Scientist: What is the target?

Colleague: A bacterial addiction module toxin of the RelE/StbE family. The binder is a nanobody.

Scientist: Here are the sequences, each numbered sequentially rather than by an antibody scheme.

Target: MTAYKFVTTTTFDKEFKKLDKNVQKIIAKYIKSNLINSTNPFLKGKALTANLKGIWRYRIMNYRLLVEIKEEKFIIKALSIGHRREIYNLK

Starting nanobody: EVQLVESGGGLVQAGGSLRLSCAASGFTSRIGASTWYRQAPGKEREWVAAINNLGIINYADSVKGRFTISRDNSKNTVYLQMNSLKPEDTAVYYCNVIITDPSDKTHDYWGQGTQVTVSS

The two are predicted to dock like this:
Amino acid sequence: MTAYKFVTTTTFDKEFKKLDKNVQKIIAKYIKSNLINSTNPFLKGKALTANLKGIWRYRIMNYRLLVEIKEEKFIIKALSIGHRREIYNLK
Amino acid sequence: EVQLVESGGGLVQAGGSLRLSCAASGFTSRIGASTWYRQAPGKEREWVAAINNLGIINYADSVKGRFTISRDNSKNTVYLQMNSLKPEDTAVYYCNVIITDPSDKTHDYWGQGTQVTVSS
Repeated sequence: MTAYKFVTTTTFDKEFKKLDKNVQKIIAKYIKSNLINSTNPFLKGKALTANLKGIWRYRIMNYRLLVEIKEEKFIIKALSIGHRREIYNLK
Repeated sequence: EVQLVESGGGLVQAGGSLRLSCAASGFTSRIGASTWYRQAPGKEREWVAAINNLGIINYADSVKGRFTISRDNSKNTVYLQMNSLKPEDTAVYYCNVIITDPSDKTHDYWGQGTQVTVSS
């Protein structure tokens, strides 16, 4: 079984570094336990609509992690991390 | 051109230690993820340790507590410290590096491998 590798984008890195250190630790633990070298990253995620092909969302407490899953390369690329309230407030 | 230079393999008695190095050069982008793999004769290649640009680390169950992955960003080098080696750890060890360019595109590179042999 092929394990997925986990990388980040510049946008994710910027958003992640803004989070409180305790929140960073919670999110890092989730990524370590569920995404880094996972053989089935789809199990705990939710695929977004067809207009966002390859884009998945993970719920981590009150935070949302958006990733692109490149199945052909076995890569998970973190796109964004944010509090669910902030997503609703930006509408 | 991107180059990966692996070193540190060799012959060691069971219970011994080795430190593998993977030095990456030839790029101006950042390393997004580094993973050590191994392949024993007649077996499929398997991952053993991974570290990404955030410093998040994971290990395969078979090596937890014995192997430690680390990196030195000033040298673009990833290390695998292997302690308490067992004959079952005998394999060719490969370094894999994913480089992320400024547009966040990813490029996958592999080293040629270094042999680790653990005698009983």

Where is the site?

Colleague: It covers the target's strand from K5 to T8, nearby strand residues I75 and K77, and helical surfaces around D13 and K32. Every structure and binding effect here comes from computation, not experiment. Mutations are always in the binder, and each candidate is compared with the parent sequence, the best design so far.

Scientist: Would D104K hurt how this binder sticks to the target?

Colleague: Yes, it's predicted to hurt badly. In CDR3, D104 rests against target T9 and hydrogen-bonds to the backbone of T10, while its own backbone bonds to target K77. With lysine, no reliable complex emerges. A short, negative side chain probably suits this spot at the start of a helix.

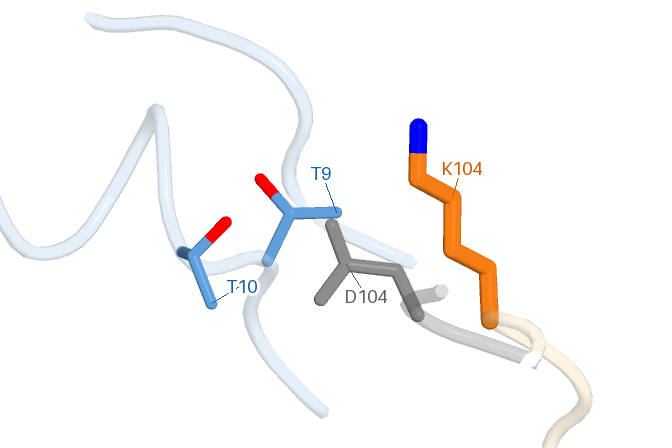
D104K laid onto the parent's pose near target T9 and T10, with the old side chain gray, the new one orange and target residues blue. In every panel, a dashed line is a polar contact in that particular model; the text follows the consensus of the predictions, so the two can differ.

Scientist: What's the verdict on T35K?

Colleague: Unfavourable, with much weaker predicted binding. T35 in CDR1 only grazes target K5, and the variant has no dependable placement. Lysine may crowd the space and repel K5.

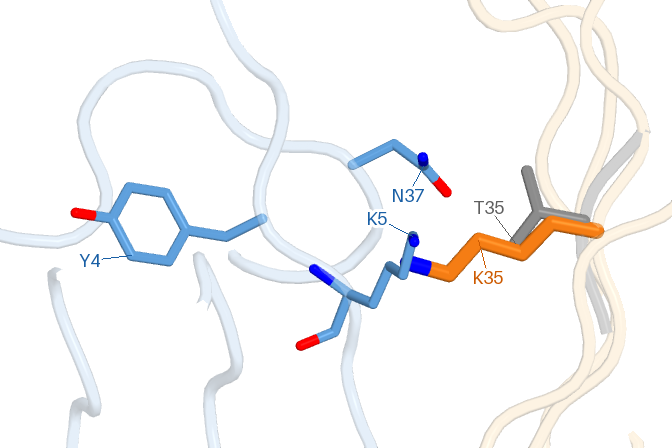
T35K laid onto the parent's pose near target Y4, K5 and N37.

Scientist: Does R30K/N58K/D108E make this a better binder?

Colleague: No, a far worse one, as modelled. Binder R30 bonds to the target's T8 backbone and forms a salt bridge with D13. Binder N58 lies against target K32 and I36, and binder D108 pairs with target K5. Although R30K and D108E preserve charge, the binding mode becomes uncertain, and no single mutation can be blamed.

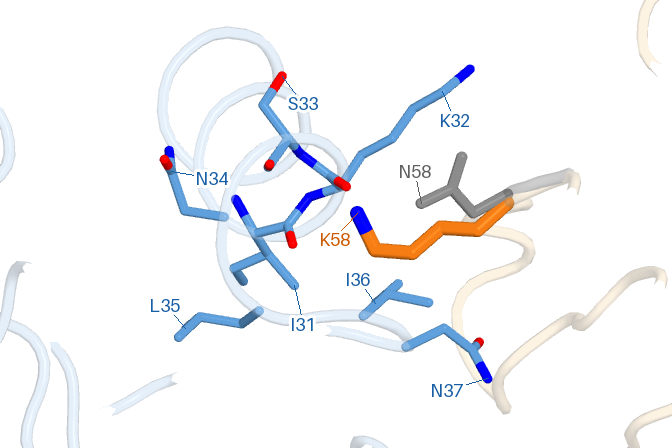
N58K laid onto the parent's pose beside target I31 through N37.

Scientist: If we swap in L54D, does the binder hold on any differently?

Colleague: Yes, it's predicted to lose much of its hold. L54 in CDR2 nestles against target T8, F12 and F16, while the aspartate variant finds no convincing position. Burying a charge against two phenylalanines, near acidic D13, is probably costly.

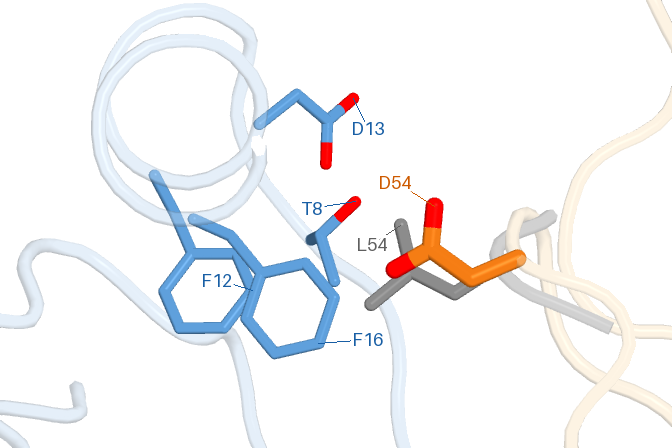
L54D laid onto the parent's pose near target T8, F12, D13 and F16.

Scientist: Should A50Y/N53P/L54Y be considered a gain-of-binding variant?

Colleague: No, it loses heavily in predicted binding. In CDR2, A50 has no lasting contact, N53 hydrogen-bonds to target T8 and D13, and L54 fills the phenylalanine patch. The variant's placement is unreliable. Proline cannot make those bonds and the tyrosines may be too bulky, but their effects can't be separated.

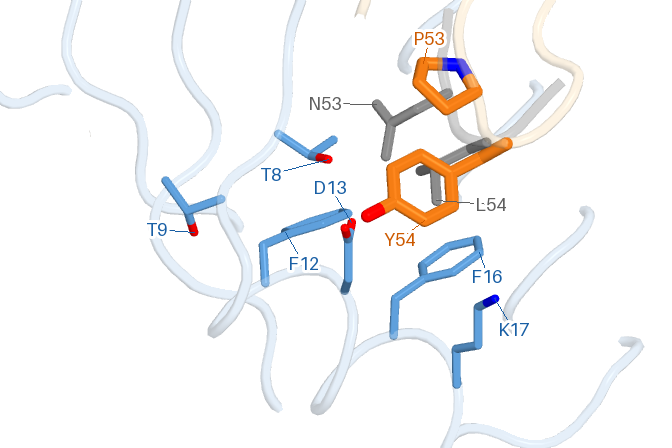
L54Y and N53P laid onto the parent's pose near target T8, F12, D13 and F16.

Scientist: Would D104F hurt binding?

Colleague: Yes, severely, the prediction says, and no trustworthy complex forms. Phenylalanine cannot accept aspartate's hydrogen bond from the target's T10 backbone, which suggests that lysine's positive charge isn't the whole problem here.

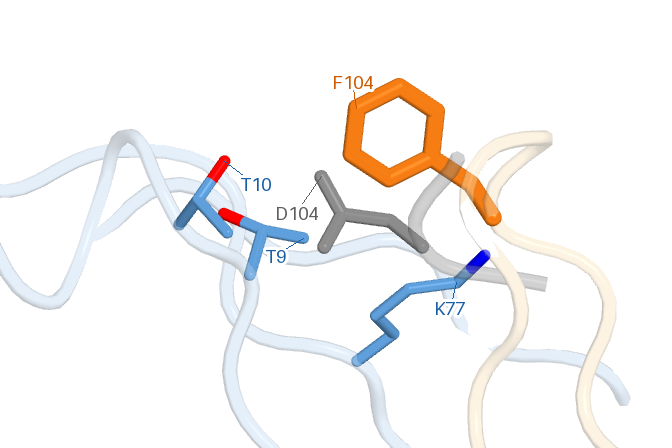
D104F laid onto the parent's pose near target T9, T10 and K77.

Scientist: What's the verdict on T106P?

Colleague: Unfavourable, with weaker computed binding. T106 in CDR3 brushes target V7, K73 and I75. Proline sits more firmly against K70 and I75, but binder N96 loses its hydrogen bond to target K5. Stiffening the loop may disturb contacts elsewhere.

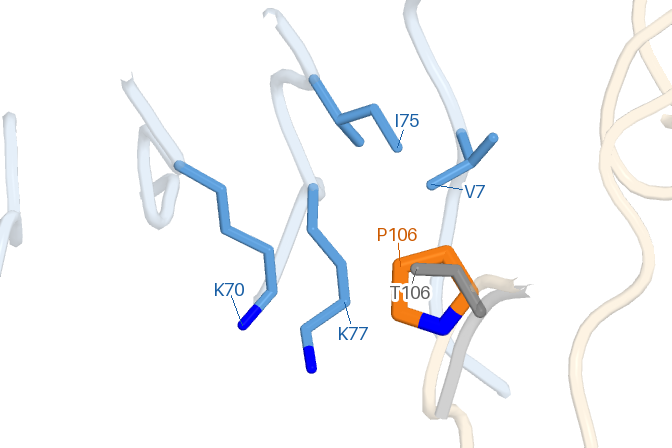
T106P near target V7, K70, I75 and K77.

Scientist: Does D104Y make it a better binder?

Colleague: No, it's expected to be much worse, with no credible bound arrangement. Tyrosine has a hydrogen-bonding hydroxyl, but at the end of a large ring it probably cannot take aspartate's place by target T9 and T10.

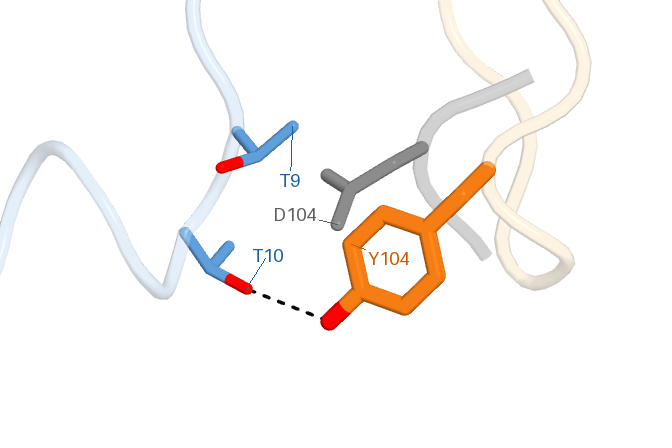
D104Y near target T9 and T10.

Scientist: If we swap in N52Y, does the hold change?

Colleague: Yes, it's predicted to hold on better. N52 in CDR2 only skims target F6 and I36, whereas tyrosine lies against both and against K5. Binder I56 also gains contact with F6. The ring seems to fill an underused, largely hydrophobic space, outweighing the loss of binder N53's bond to D13 and binder L54's contact with T8. This becomes the parent sequence.

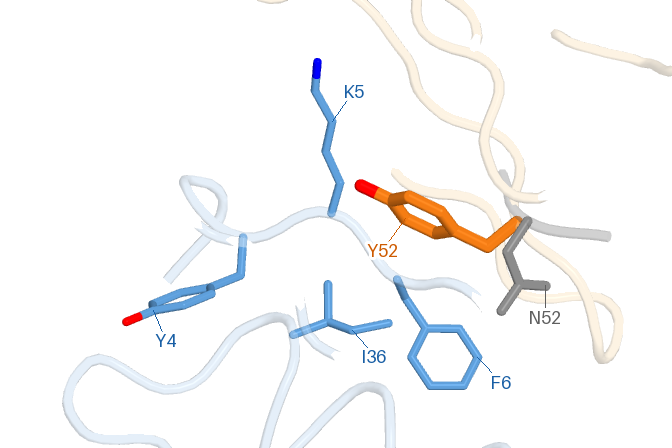
N52Y near target Y4, K5, F6 and I36.

Scientist: Should Y52N/N53S/T106P be considered a gain-of-binding variant?

Colleague: No, the computed loss is large, and the pose is unresolved. It removes the ring from target K5, F6 and I36, shortens the residue bonding to T8, and brings back proline in CDR3. The earlier comparisons disfavour both N52 and P106, so this says little about serine itself.

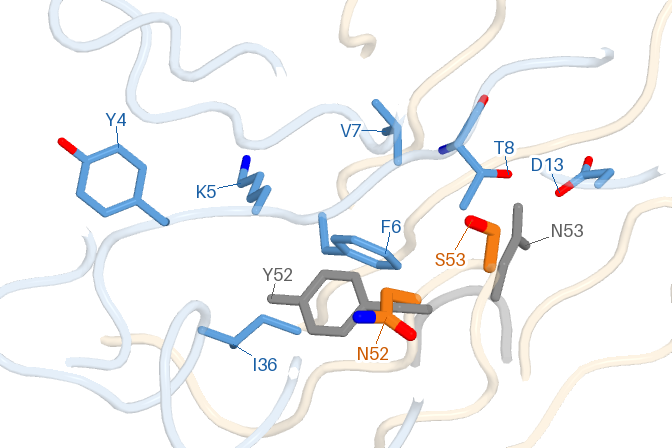
Y52N and N53S laid onto the parent's pose near target Y4 through T8, D13 and I36.

Scientist: Would I56V hurt?

Colleague: Yes, it's predicted to hurt a great deal. I56 in CDR2 reaches target F6, A28, I31, K32 and I36, while valine keeps only K32 and I36. Binder R30 gains a hydrogen bond to T8, but framework Y37 loses its bond to K5. Isoleucine's extra carbon appears necessary to fill this hydrophobic hollow.

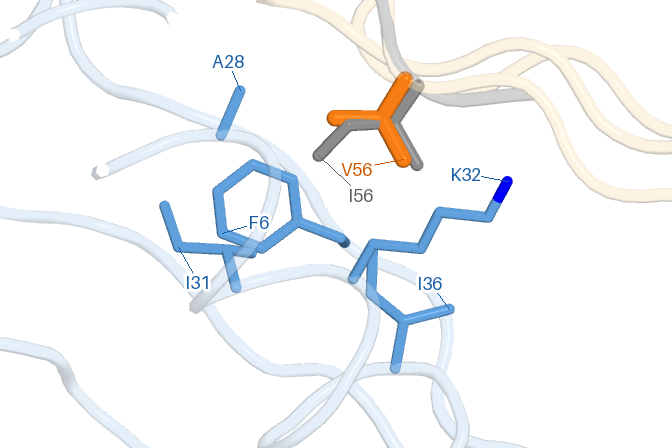
I56V near target F6, A28, I31, K32 and I36.

Scientist: What's the verdict on A33L/Y52G/N96V?

Colleague: Strongly unfavourable for modelled binding, with no settled complex. Leucine adds bulk where binder A33 lightly meets target F6 and V7, glycine removes the Y52 ring, and valine cannot make N96's hydrogen bond to target K5. Any of these could contribute.

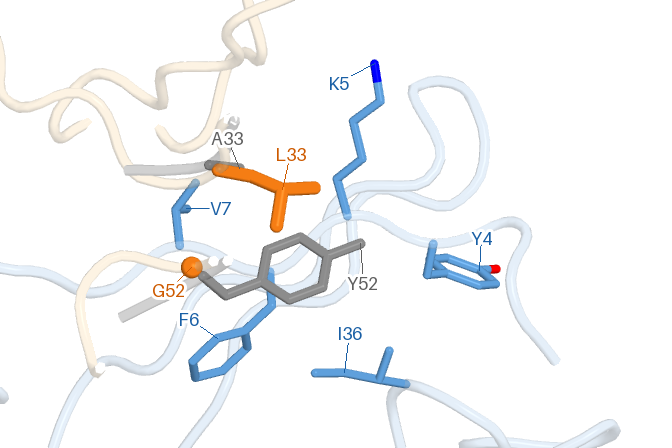
Y52G and A33L laid onto the parent's pose near target Y4 through V7 and I36.

Scientist: Does N53G/I56T/D104E make a better binder?

Colleague: No, a much worse one by prediction, and its placement is uncertain. Glycine drops the side chain bonding to target T8, threonine puts a smaller, polar group in the hollow by F6, and glutamate lengthens the acid beside T10. Since they change together, we can't tell whether glutamate alone would be tolerated.

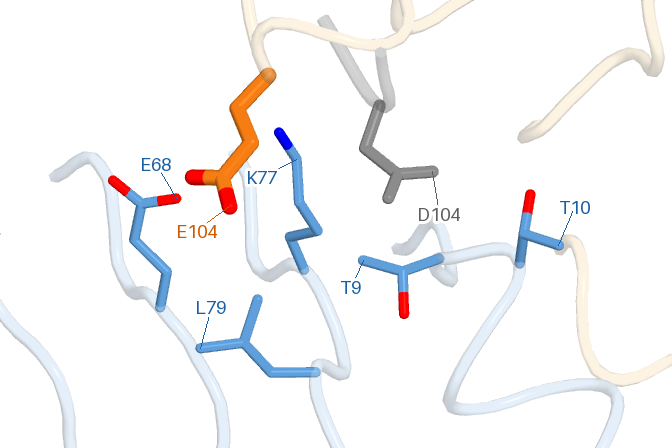
D104E laid onto the parent's pose near target T9, T10, E68, K77 and L79.

Scientist: If we swap in N53S/T100V/S103A, does it hold on differently?

Colleague: Yes, the predicted hold improves. Where N53 bonds just to target T8, S53 lies along F6, V7 and T8, pairs backbone to backbone with F6, and bonds to the T8 backbone. Binder L54 regains T8 too. In CDR3, T100 only grazes target V7 and T8, while V100 settles against V7. Position 103 has no steady contact either way. A closer fit along the strand may explain the gain, though no mutation is isolated. All three enter the parent sequence.

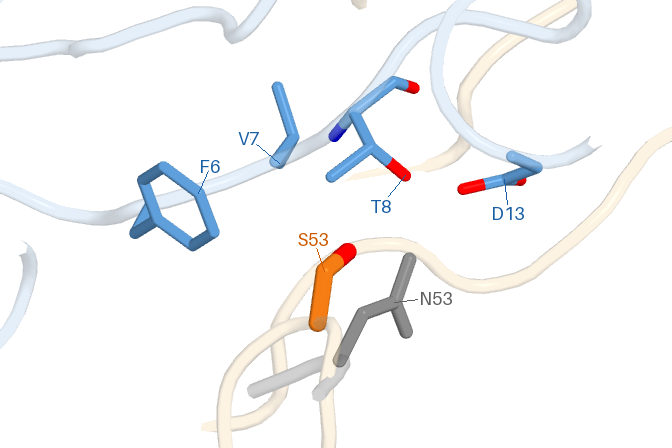
N53S near target F6, V7, T8 and D13.

Scientist: Should I57T be considered a gain-of-binding variant?

Colleague: No, predicted binding is about neutral. This CDR2 residue bonds to target K32 through its backbone, which threonine does equally. Binder Y37 loses its bond to K5, and binder Y52 its bond to the Y4 backbone, with little apparent cost. The parent sequence keeps I57.

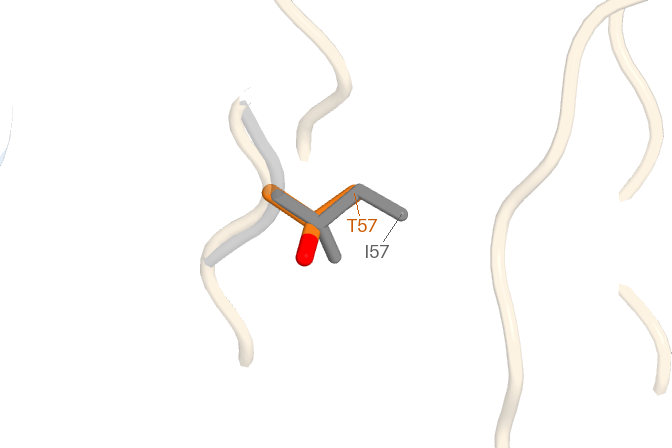
I57T, with no target residue close enough to be drawn.

Scientist: Would L54N hurt binding?

Colleague: Yes, a large loss is predicted. Leucine contacts target F6, T8, F12 and F16, while asparagine meets only D13 and F16. Binder Y52 loses Y4 and K5, and binder Y37 loses its K5 bond. New contacts from binder A33 to V7, and W47 to I36 and N37, don't compensate. Since neutral asparagine fares badly like aspartate, this patch probably needs a nonpolar side chain.

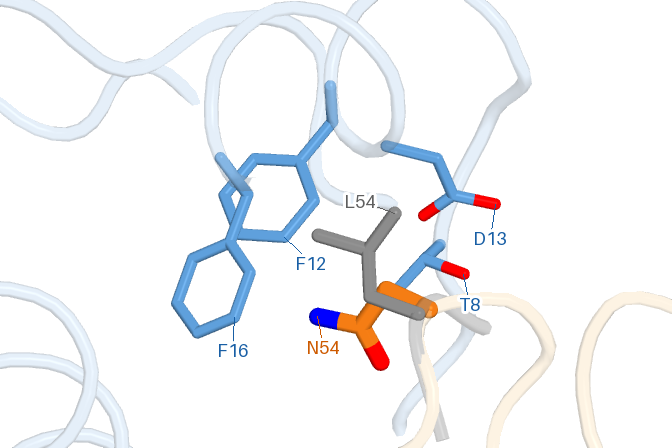
L54N near target T8, F12, D13 and F16, with the old binder laid onto the new pose.

Scientist: Which design comes out best overall?

Colleague: The one carrying N52Y/N53S/T100V/S103A. Its predicted binding is far better than the start's, though the modelled interface is only moderately confident.

Final nanobody: EVQLVESGGGLVQAGGSLRLSCAASGFTSRIGASTWYRQAPGKEREWVAAIYSLGIINYADSVKGRFTISRDNSKNTVYLQMNSLKPEDTAVYYCNVIIVDPADKTHDYWGQGTQVTVSS

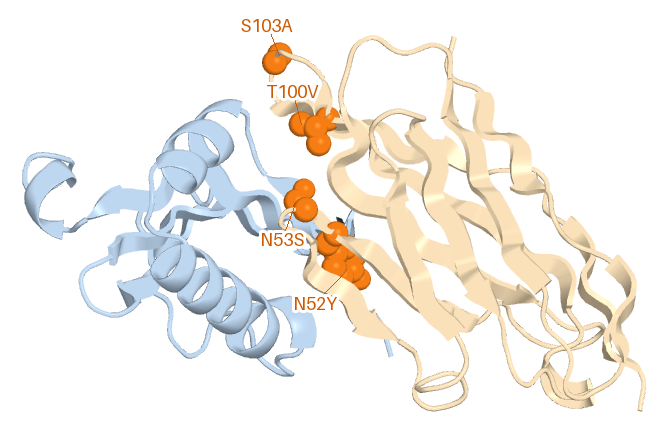
The whole final complex, with the target pale blue, the binder pale orange and side chains that differ from the start as orange spheres.

Scientist: So what does this target want from a binder?

Colleague: The predictions favour a well-fitted hydrophobic CDR2: tyrosine at 52 against target K5, F6 and I36, leucine at 54 against F12 and F16, and isoleucine at 56 against F6, I31 and I36. In CDR3 they favour aspartate at 104, bonding to target T10. Serine at 53 and valine at 100 fit along the target's strand, though their support comes from a combined change.

The best model also has binder R30 pairing with target D13, binder Y37 and N96 bonding to K5, and binder I98 against V7 and I75. Position 57 works through its backbone and tolerates threonine. The predictions argue against polar residues at 54, a smaller residue at 56, lysine or aromatic rings at 104, lysine at 35 and proline at 106.